Designing a minibinder against a lasso peptide biosynthesis B2 protein

The target is the lasso peptide biosynthesis B2 protein from Nitrospira sp.

Target sequence: MDKGARVIKKYGLAMYITMYMILIRLGLRWLQLPKLLHLLRSSTLAASENLLGIQQVSYYTDRLLKLFPYNAKGNCLPRSLILFVFAPRYGYRVKFHCGVRKCDAGLDGHAWLTRNGEPFLESHRQIMGMVKTFSFPQD

Starting binder, 80 residues: DNENALEAIKALIIAIKEGVFDVPDSEALVEELEELAKEYEKNGLTRKEVIKLVRKLLKKYTSDEEEIDDLMSIFDFYEF

Folding the sequences together gives this model.
């Protein structure tokens, strides 16, 4: 792939992720979280895993959310929803979770993904001690 | 305007049930929070109304304003 084609593909992906960031923020404003997840869930799964591809999506998502922060508690909720949308396109069937833990400033909420029961593109430190309050799909 | 206030109430209920945040009379508090969640689903309360009602409810179980603020912080996680 020549340099010009790589640049065009790169900006196309970033625009696609930006579109989903906007849709997800609107969905979080106007829809209940379970309904939003049902709408975002894909029934299709790419035939082969592409770890570099989903890591690139994660990289762009984190940069976009740094430019357009979600709220004072951080970006983990929209980040996890964006990655929930894209993961199946790269061959990863994931579950979405929200949880809480006690920390110095009260209840600390977090959202993350798992694949085969293990954190997916998520630091174990960020989810340590979390009690799940919501999972999708349900178990 | 804030459909995710329900998820915040549900998260608070689970935090109390699972002992993440220890409060006196937790079973009674959970029952009242569950009734508030049902009221929200029926009547479509605003985020502002929900926060007021939850705070008023917590004041029945503790006079510690710092503890109330700590419990209420989960609503900030779901805020947009």
């Amino acid at each position: 792939m020549d340099k010009g084609a790589r640049v065009i593909k790169k900006y196309g992906l970033a625009m696609y992720i930006t579109m989903y960031m906007i849709l997800i923020r609107l969905g979080l404003r106007w829809l209940q979280l379970p309904k939003l997840l049902h709408l975002l869930r894909s029934s299709t799964l790419a035939a082969s895993e592409n770890l570099l591809g989903i890591q690139q999506v994660s990289y762009y998502t984190d940069r976009l959310l740094k430019l357009f922060p979600y709220n004072a508690k951080g970006n983990c909720l929209p980040r996890s929803l964006i990655l929930f949308v894209f993961a199946p396109r790269y061959g990863y069937r994931v579950k979405f979770h929200c949880g809480v833990r006690k920390c110095d400033a009260g209840l600390d909420g977090h959202a993350w993904l798992t694949r085969n029961g293990e954190p997916f593109l998520e630091s174990h430190r960020q989810i340590m001690g979390m009690v799940k309050t919501f999972s999708f799909p349900q178990d | 305007d804030n459909e995710n206030a329900l998820e915040a109430i549900k998260a608070l209920i689970i935090a109390i049930k699972e002992g993440v945040f220890d409060v006196p009379d937790s079973e009674a508090l959970v029952e009242e929070l569950e009734e508030l969640a049902k009221e929200y689903e029926k009547n479509g309360l605003t985020r502002k109304e929900v926060i007021k009602l939850v705070r008023k409810l917590l004041k029945k179980y503790t006079s510690d304003e710092e503890e109330i603020d700590d419990l209420m912080s989960i609503f900030d996680f779901y805020e947009f």

Everything below is computed: a structure prediction model supplied the poses and judged each interface, and no assay was run.

1. The first design carried two mutations in the binder's helix 4, L71T and D76S. In the parent, here the starting binder, Leu71 only grazed the target's Leu107. Asp76 lay against the target's Lys73, and its backbone hydrogen-bonded to Asn71. The double mutant should bind the target far less avidly than the parent, by prediction, so the parent stayed. The model settled on no reliable pose, leaving no new contacts to read. A likely factor is that serine removed the negative charge beside Lys73, though L71T may have contributed.

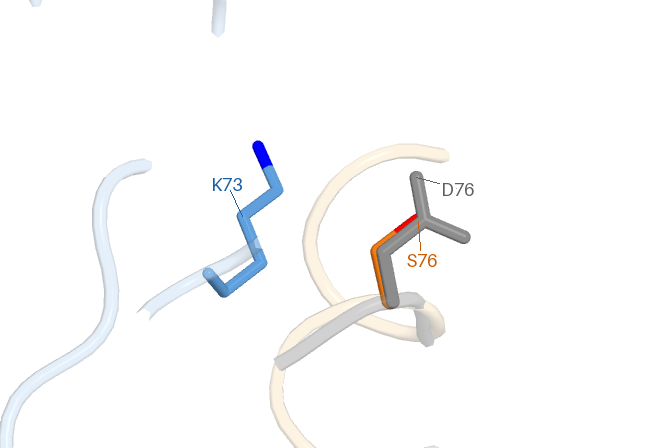
Close-up of D76S, with the old side chain in gray, the new one in orange and the target's Lys73 in blue. In every panel, a dashed line is a polar contact in that particular model; the discussion ignores those that don't recur across predictions.

2. The next design combined D70L and F77Y, again in helix 4. The parent's Asp70 packed against the target's Gly106 and shared a backbone hydrogen bond with Leu107. Phe77 lay against Lys73, Cys76, Gly109 and His110, while its backbone bonded to Asn71. Computationally, the binder carrying D70L and F77Y bound very unfavorably compared with the parent, which was kept. Again the pose could not be trusted. Tyrosine keeps the aromatic ring but adds a polar hydroxyl, which may sit poorly in that packed spot; the share owed to D70L is unknown.

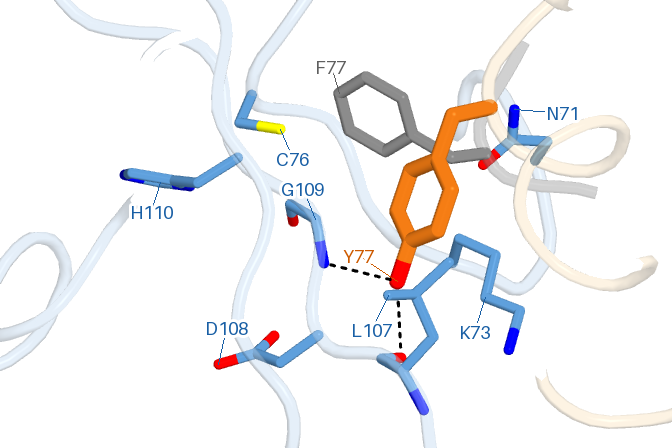
Close-up of F77Y, with the target's Asn71, Lys73, Cys76, Leu107, Asp108, Gly109 and His110.

3. Two neighbors in helix 4 changed together here: D76M and F77L. Asp76 contributed its contact with the target's Lys73 and a backbone hydrogen bond to Asn71. Phe77 supplied the broad aromatic contact with Lys73, Cys76, Gly109 and His110. Per the model, binding after D76M and F77L moved sharply downward relative to the parent, which remained in place. No dependable pose emerged. The pair took away both a negative charge near Lys73 and an aromatic ring, and either loss could plausibly account for the result.

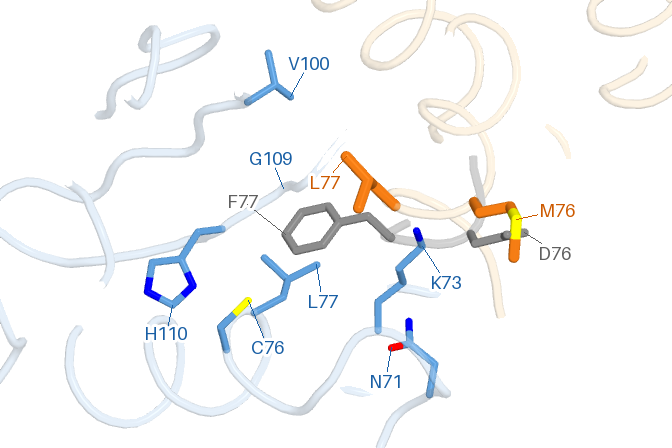
Close-up of F77L and D76M, with the target's Asn71, Lys73, Cys76, Leu77, Val100, Gly109 and His110.

4. This design reversed the charge at two positions, with E3K in the N-terminal loop and E66K in helix 4. Glu3 rested on the target's Leu31 and Gln32, whereas Glu66 had no lasting contact. The predicted interface of the E3K and E66K mutant was likely better than that of the parent, and this design became the new parent. Lys3 kept Leu31 and Gln32 and added Trp30; Lys66 came just within reach of Asp104. Lysine's longer side chain probably helped position 3 reach Trp30, but the gain cannot be assigned to either mutation alone.

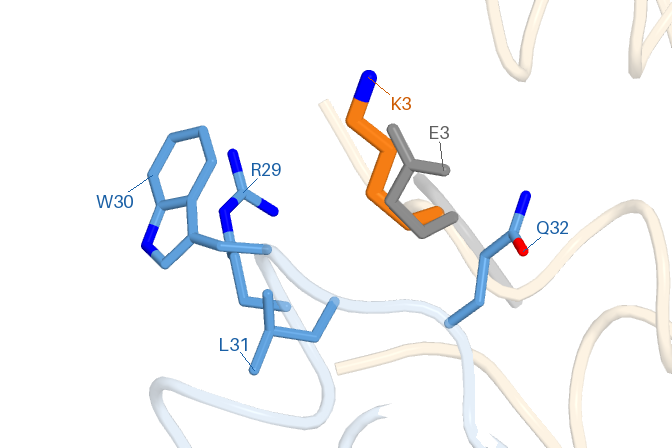
Close-up of E3K, with the target's Arg29, Trp30, Leu31 and Gln32.

5. I74N and Y78H came next, both in helix 4. Ile74 packed against the target's Val100 and Leu107, and Tyr78 against Cys98. The double mutant should bind the target far less avidly than the parent, according to the prediction, so neither mutation was carried forward. The model gave no pose firm enough to interpret. Asparagine put a polar amide where an apolar side chain had met valine and leucine, a likely penalty, although Y78H could also have done harm.

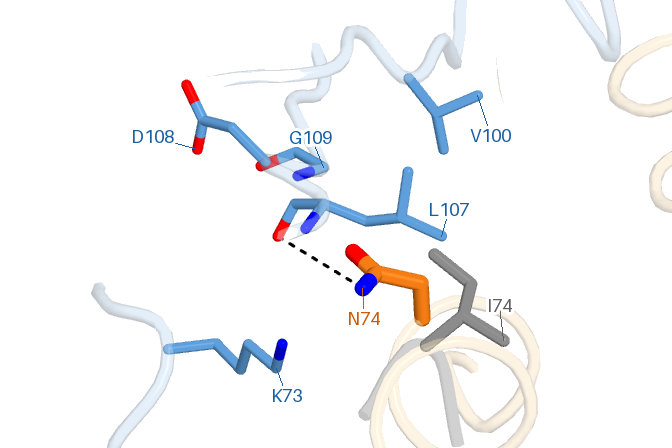
Close-up of I74N, with the target's Lys73, Val100, Leu107, Asp108 and Gly109.

6. Here E7Q in helix 1 was paired with E79R near the end of helix 4. Glu7 packed on the target's Leu33, and the backbone of residue 79 hydrogen-bonded to Asn71. Computationally, the binder carrying E7Q and E79R bound unfavorably compared with the parent, which stayed. Gln7 lost its hold on Leu33 and made only fleeting contact with Pro34 and Phe134. Arg79 brushed Tyr70 and Asn71, and the binder's Phe80 no longer packed on Arg25. Glutamine sheds the charge but stays polar, so it probably suits these apolar neighbors poorly.

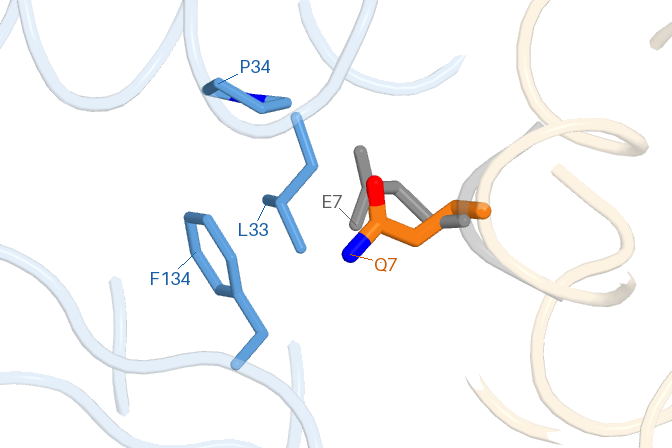
Close-up of E7Q, with the target's Leu33, Pro34 and Phe134.

7. L12F in helix 1 was joined by E79A in helix 4. Leu12 had only a marginal contact with the target's Leu107, and Glu79 offered its backbone hydrogen bond to Asn71. Per the model, binding after L12F and E79A moved far downward relative to the parent, and the parent was retained. Phe12 did pack on Leu107, as did the binder's Leu71, and Ala79 kept its backbone bond while adding one to Tyr70. Elsewhere, though, Ala15 came away from Leu107, Phe21 from Lys102 and Tyr78 from Cys98. The larger Phe12 may have disturbed its surroundings, but these contacts do not fully explain so large a drop.

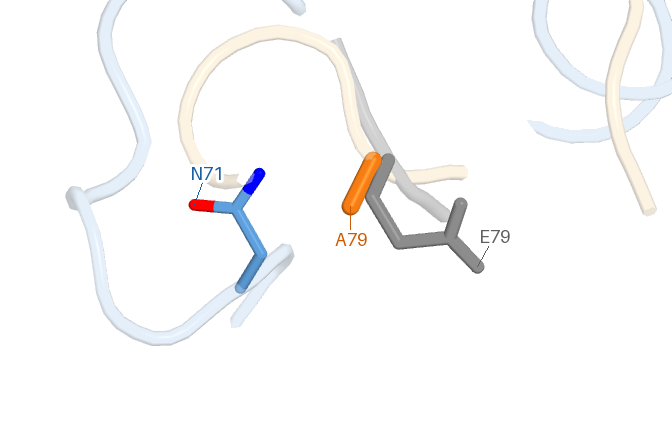
Close-up of E79A, with the target's Asn71.

8. The binder's C-terminus changed in this design, through E79R and F80Q. Glu79 made a backbone hydrogen bond to the target's Asn71. Phe80 packed on Arg25 and Tyr70, with its own backbone bonded to Arg29. The predicted interface of the E79R and F80Q mutant was likely equal to that of the parent, so the parent was left unchanged. Arg79 preserved the backbone bond to Asn71. Gln80 still packed on Arg25 and Tyr70, and its side chain now hydrogen-bonded to the backbone of Arg25. That polar contact may have offset the loss of the aromatic ring.

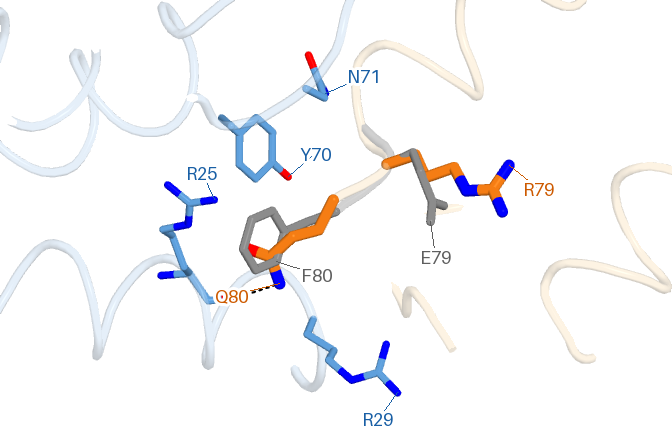
Close-up of F80Q and E79R, with the target's Arg25, Arg29, Tyr70 and Asn71.

9. N2L in the N-terminal loop was combined with D76T in helix 4. Asn2 lightly touched the target's Leu28 and Arg29; Asp76 packed on Lys73 and made its backbone bond to Asn71. The double mutant should bind the target far less avidly than the parent, the model predicted, and the parent held its place. Leu2 had no steady contact, and Lys3 beside it lost Leu31 and Gln32, while Asn4 picked up Gln32 and Leu33. Thr76 retained both of Asp76's contacts. What it lacked was the negative charge near Lys73, a plausible cost, though N2L may share the blame.

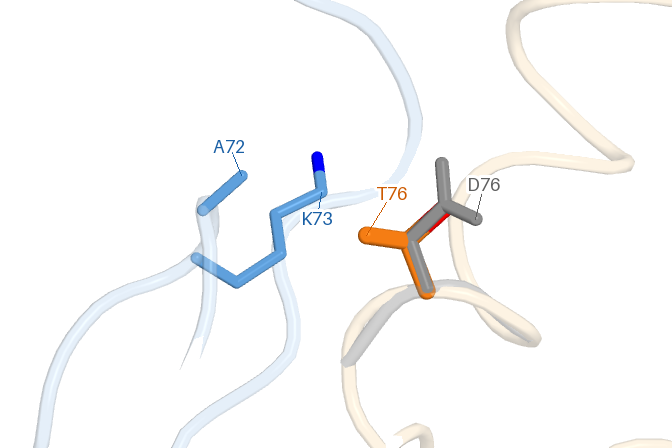
Close-up of D76T, with the target's Ala72 and Lys73.

10. K3D and F21R altered two loops of the binder. Lys3 packed on the target's Trp30, Leu31 and Gln32, and Phe21 on Lys102, Gly106 and Leu107. Computationally, the binder carrying K3D and F21R bound very unfavorably compared with the parent, which was kept. Asp3 held only Gln32. Arg21 still lay against Lys102 and Leu107, but at the far end of the binder Asp76 and Phe77 lost their backbone bonds to Asn71, even as Phe80 gained Leu28 and Leu77. Placing positive arginine against positive Lys102 was probably unfavorable; the effect of K3D cannot be separated.

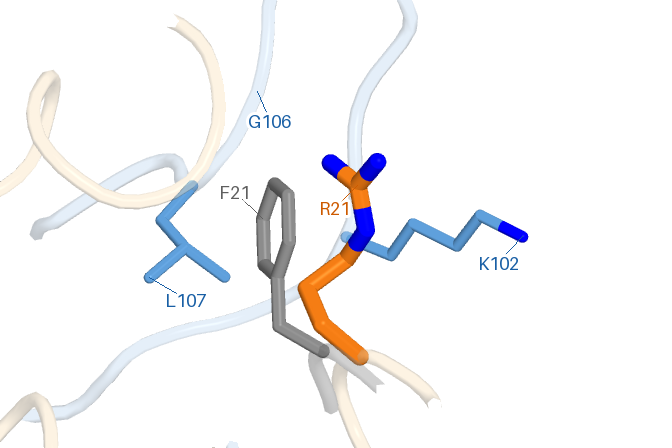
Close-up of F21R, with the target's Lys102, Gly106 and Leu107.

11. This design paired E7L in helix 1 with F77W in helix 4. Glu7 packed on the target's Leu33. Phe77 covered Lys73, Cys76, Gly109 and His110, and its backbone bonded to Asn71. Per the model, binding after E7L and F77W moved upward relative to the parent, and this design took over as parent. Leu7 packed on Leu33, Pro34 and Phe134. Trp77 kept the side-chain contacts of Phe77 but not the backbone bond. Lys3 gained contacts with Arg29, while Asp70 lost its backbone bond with Leu107. Apolar leucine likely suits its apolar neighbors better than glutamate did, although F77W may have helped too.

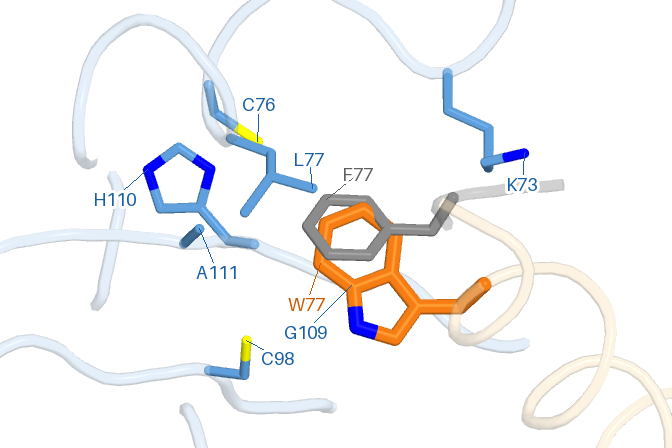
Close-up of F77W, with the target's Lys73, Cys76, Leu77, Cys98, Gly109, His110 and Ala111.

12. E18Y in helix 1 and I74A in helix 4 followed. Glu18 lay against the target's Val131, and Ile74 against Val100 and Leu107. The predicted interface of the E18Y and I74A mutant was likely much worse than that of the parent, so the parent stood. No trustworthy pose was available to show what replaced the old contacts. Alanine is apolar but much smaller than isoleucine, and probably filled the space beside Val100 and Leu107 poorly. E18Y remains a possible contributor.

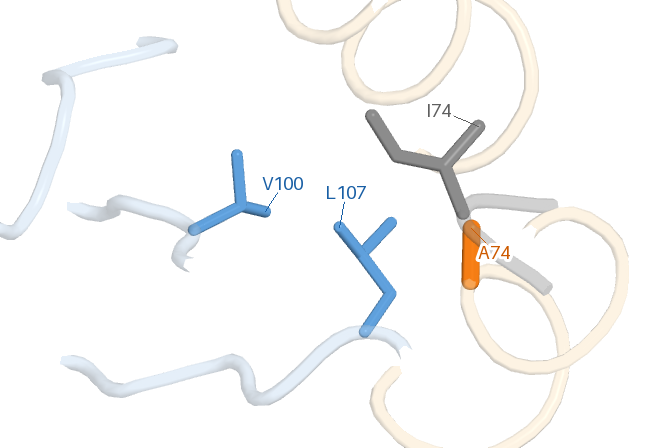
Close-up of I74A, with the target's Val100 and Leu107.

13. L36V in helix 2 and K48E in helix 3 both lay away from the interface, and neither original residue had a steady contact with the target. The double mutant should bind the target more avidly than the parent, by prediction, and it became the new parent. Val36 and Glu48 made no steady target contacts either. The contacts therefore do not explain the gain, and nothing here shows which mutation mattered.

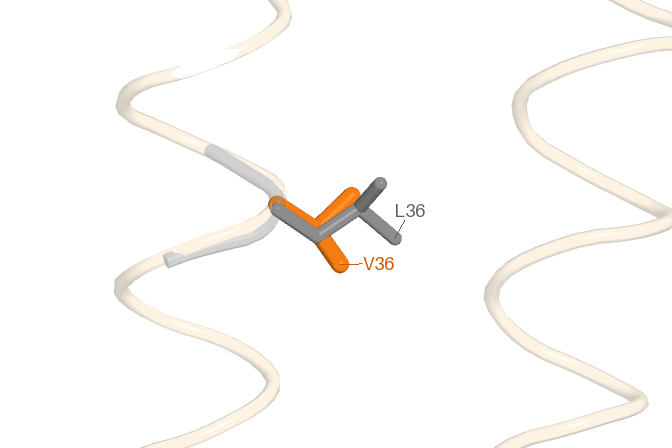
Close-up of L36V, with no target residue close enough to be drawn.

14. F21S and F80G each removed an aromatic side chain from a loop. Phe21 packed on the target's Lys102 and Leu107. Phe80, in the current parent, packed on Leu33, Leu77 and Cys98, with backbone bonds to Tyr70 and Asn71. Computationally, the binder carrying F21S and F80G bound very unfavorably compared with the parent, which was retained. Ser21 touched nothing steadily, and Gly80 kept only the backbone bond to Tyr70. The binder's Asp22 gained a salt bridge with Lys102, yet Lys3 lost its side-chain bonds to the backbone of Leu28 and Arg29. Lost apolar packing is the likely reason, shared in unknown proportion between the two positions.

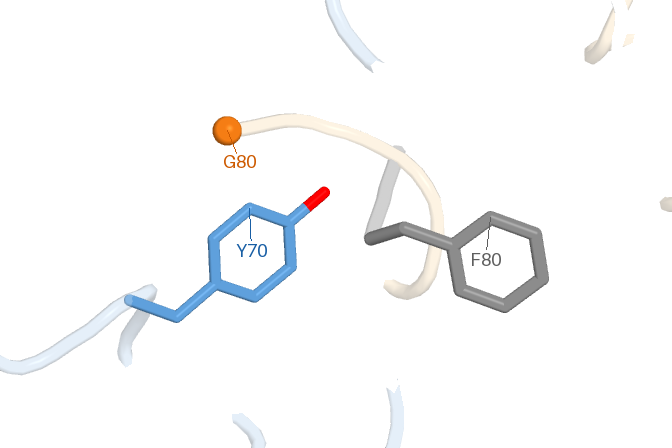
Close-up of F80G, with the old binder laid onto the new pose and the target's Tyr70 drawn.

15. D1S at the N-terminus and D69N in helix 4 each removed a negative charge. Neither aspartate had a steady contact with the target. Per the model, binding after D1S and D69N moved neither up nor down relative to the parent, which stayed as it was. Ser1 and Asn69 made no steady contacts either, which fits the flat result.

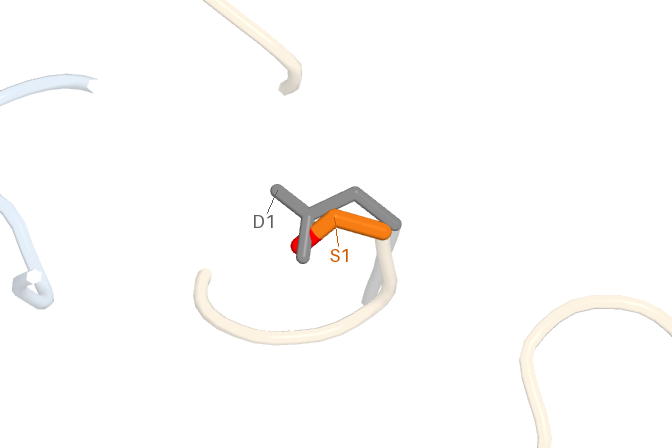
Close-up of D1S, with no target residue close enough to be drawn.

16. The last design made two conservative changes in helix 4, E67D and I68V. Neither Glu67 nor Ile68 had held the target steadily. The predicted interface of the E67D and I68V mutant was likely equal to that of the parent, so the parent was not replaced. Asp67 formed a salt bridge with Lys102, while Val68 still made no steady contact. The new salt bridge brought no visible benefit, perhaps because Glu67 already placed a negative charge in the area.

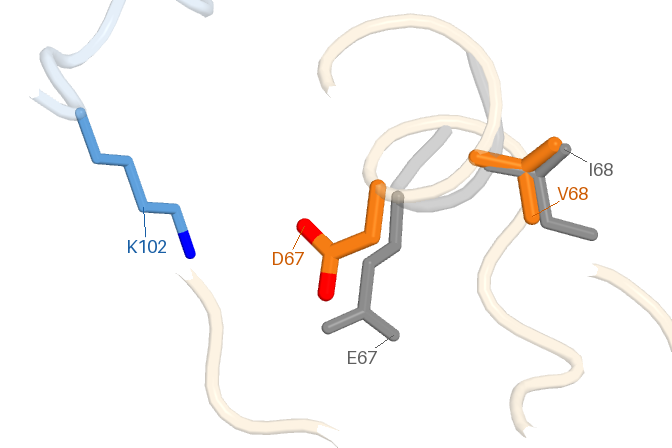
Close-up of E67D and I68V, with the target's Lys102.

The overall best was the design from paragraph 13, which carries E3K, E7L, L36V, K48E, E66K and F77W. It is predicted to bind far better than the starting binder.

Final binder: DNKNALLAIKALIIAIKEGVFDVPDSEALVEELEEVAKEYEKNGLTREEVIKLVRKLLKKYTSDEKEIDDLMSIFDWYEF

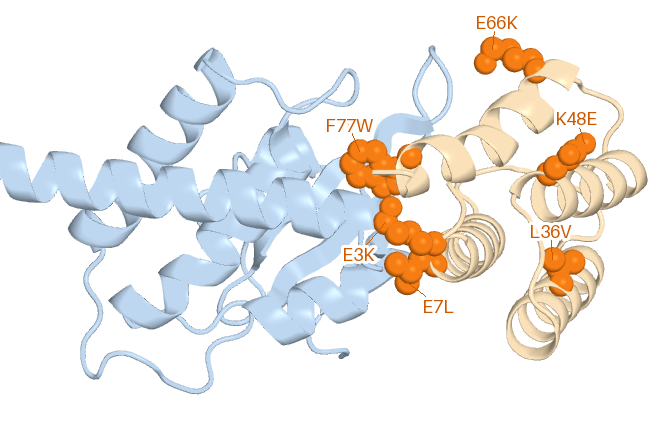
The whole final complex, with the target in pale blue, the binder in pale orange and the side chains that differ from the start as orange spheres.

What this target wants from a binder, as far as the predictions go, is an apolar and aromatic face with a few well-placed charges. Position 77 carries much of it, against the target's Lys73, Cys76, Gly109 and His110. The predictions favor phenylalanine or tryptophan there; tyrosine and leucine appeared only in designs that fell far behind, each with a partner mutation. Next to it, position 76 favors aspartate near Lys73, since serine, methionine and threonine all coincided with large losses.

Position 74 favors a bulky apolar side chain against Val100 and Leu107; asparagine and alanine both accompanied large losses. Position 21 favors phenylalanine over arginine or serine beside Lys102 and Leu107. At position 7, leucine suits Leu33 and Phe134, and glutamine does not look like an adequate substitute. Position 3 favors lysine, which reaches Trp30 and Leu31, over aspartate.

The C-terminal end looks more forgiving. Residue 79 works mainly through its backbone, and arginine was tolerated there alongside glutamine at position 80. Glycine at 80 is riskier, although it was seen only with F21S. Positions 1, 67, 68 and 69 accepted modest changes without a clear effect, while L36V and K48E show that mutations away from the interface can matter for reasons the contacts do not reveal.

The main things to avoid are polar or undersized replacements in the apolar contacts, loss of the charge at 76, and added positive charge beside Lys102. Because every design changed two residues at once, these preferences are best treated as strong hints, to be checked with single mutations.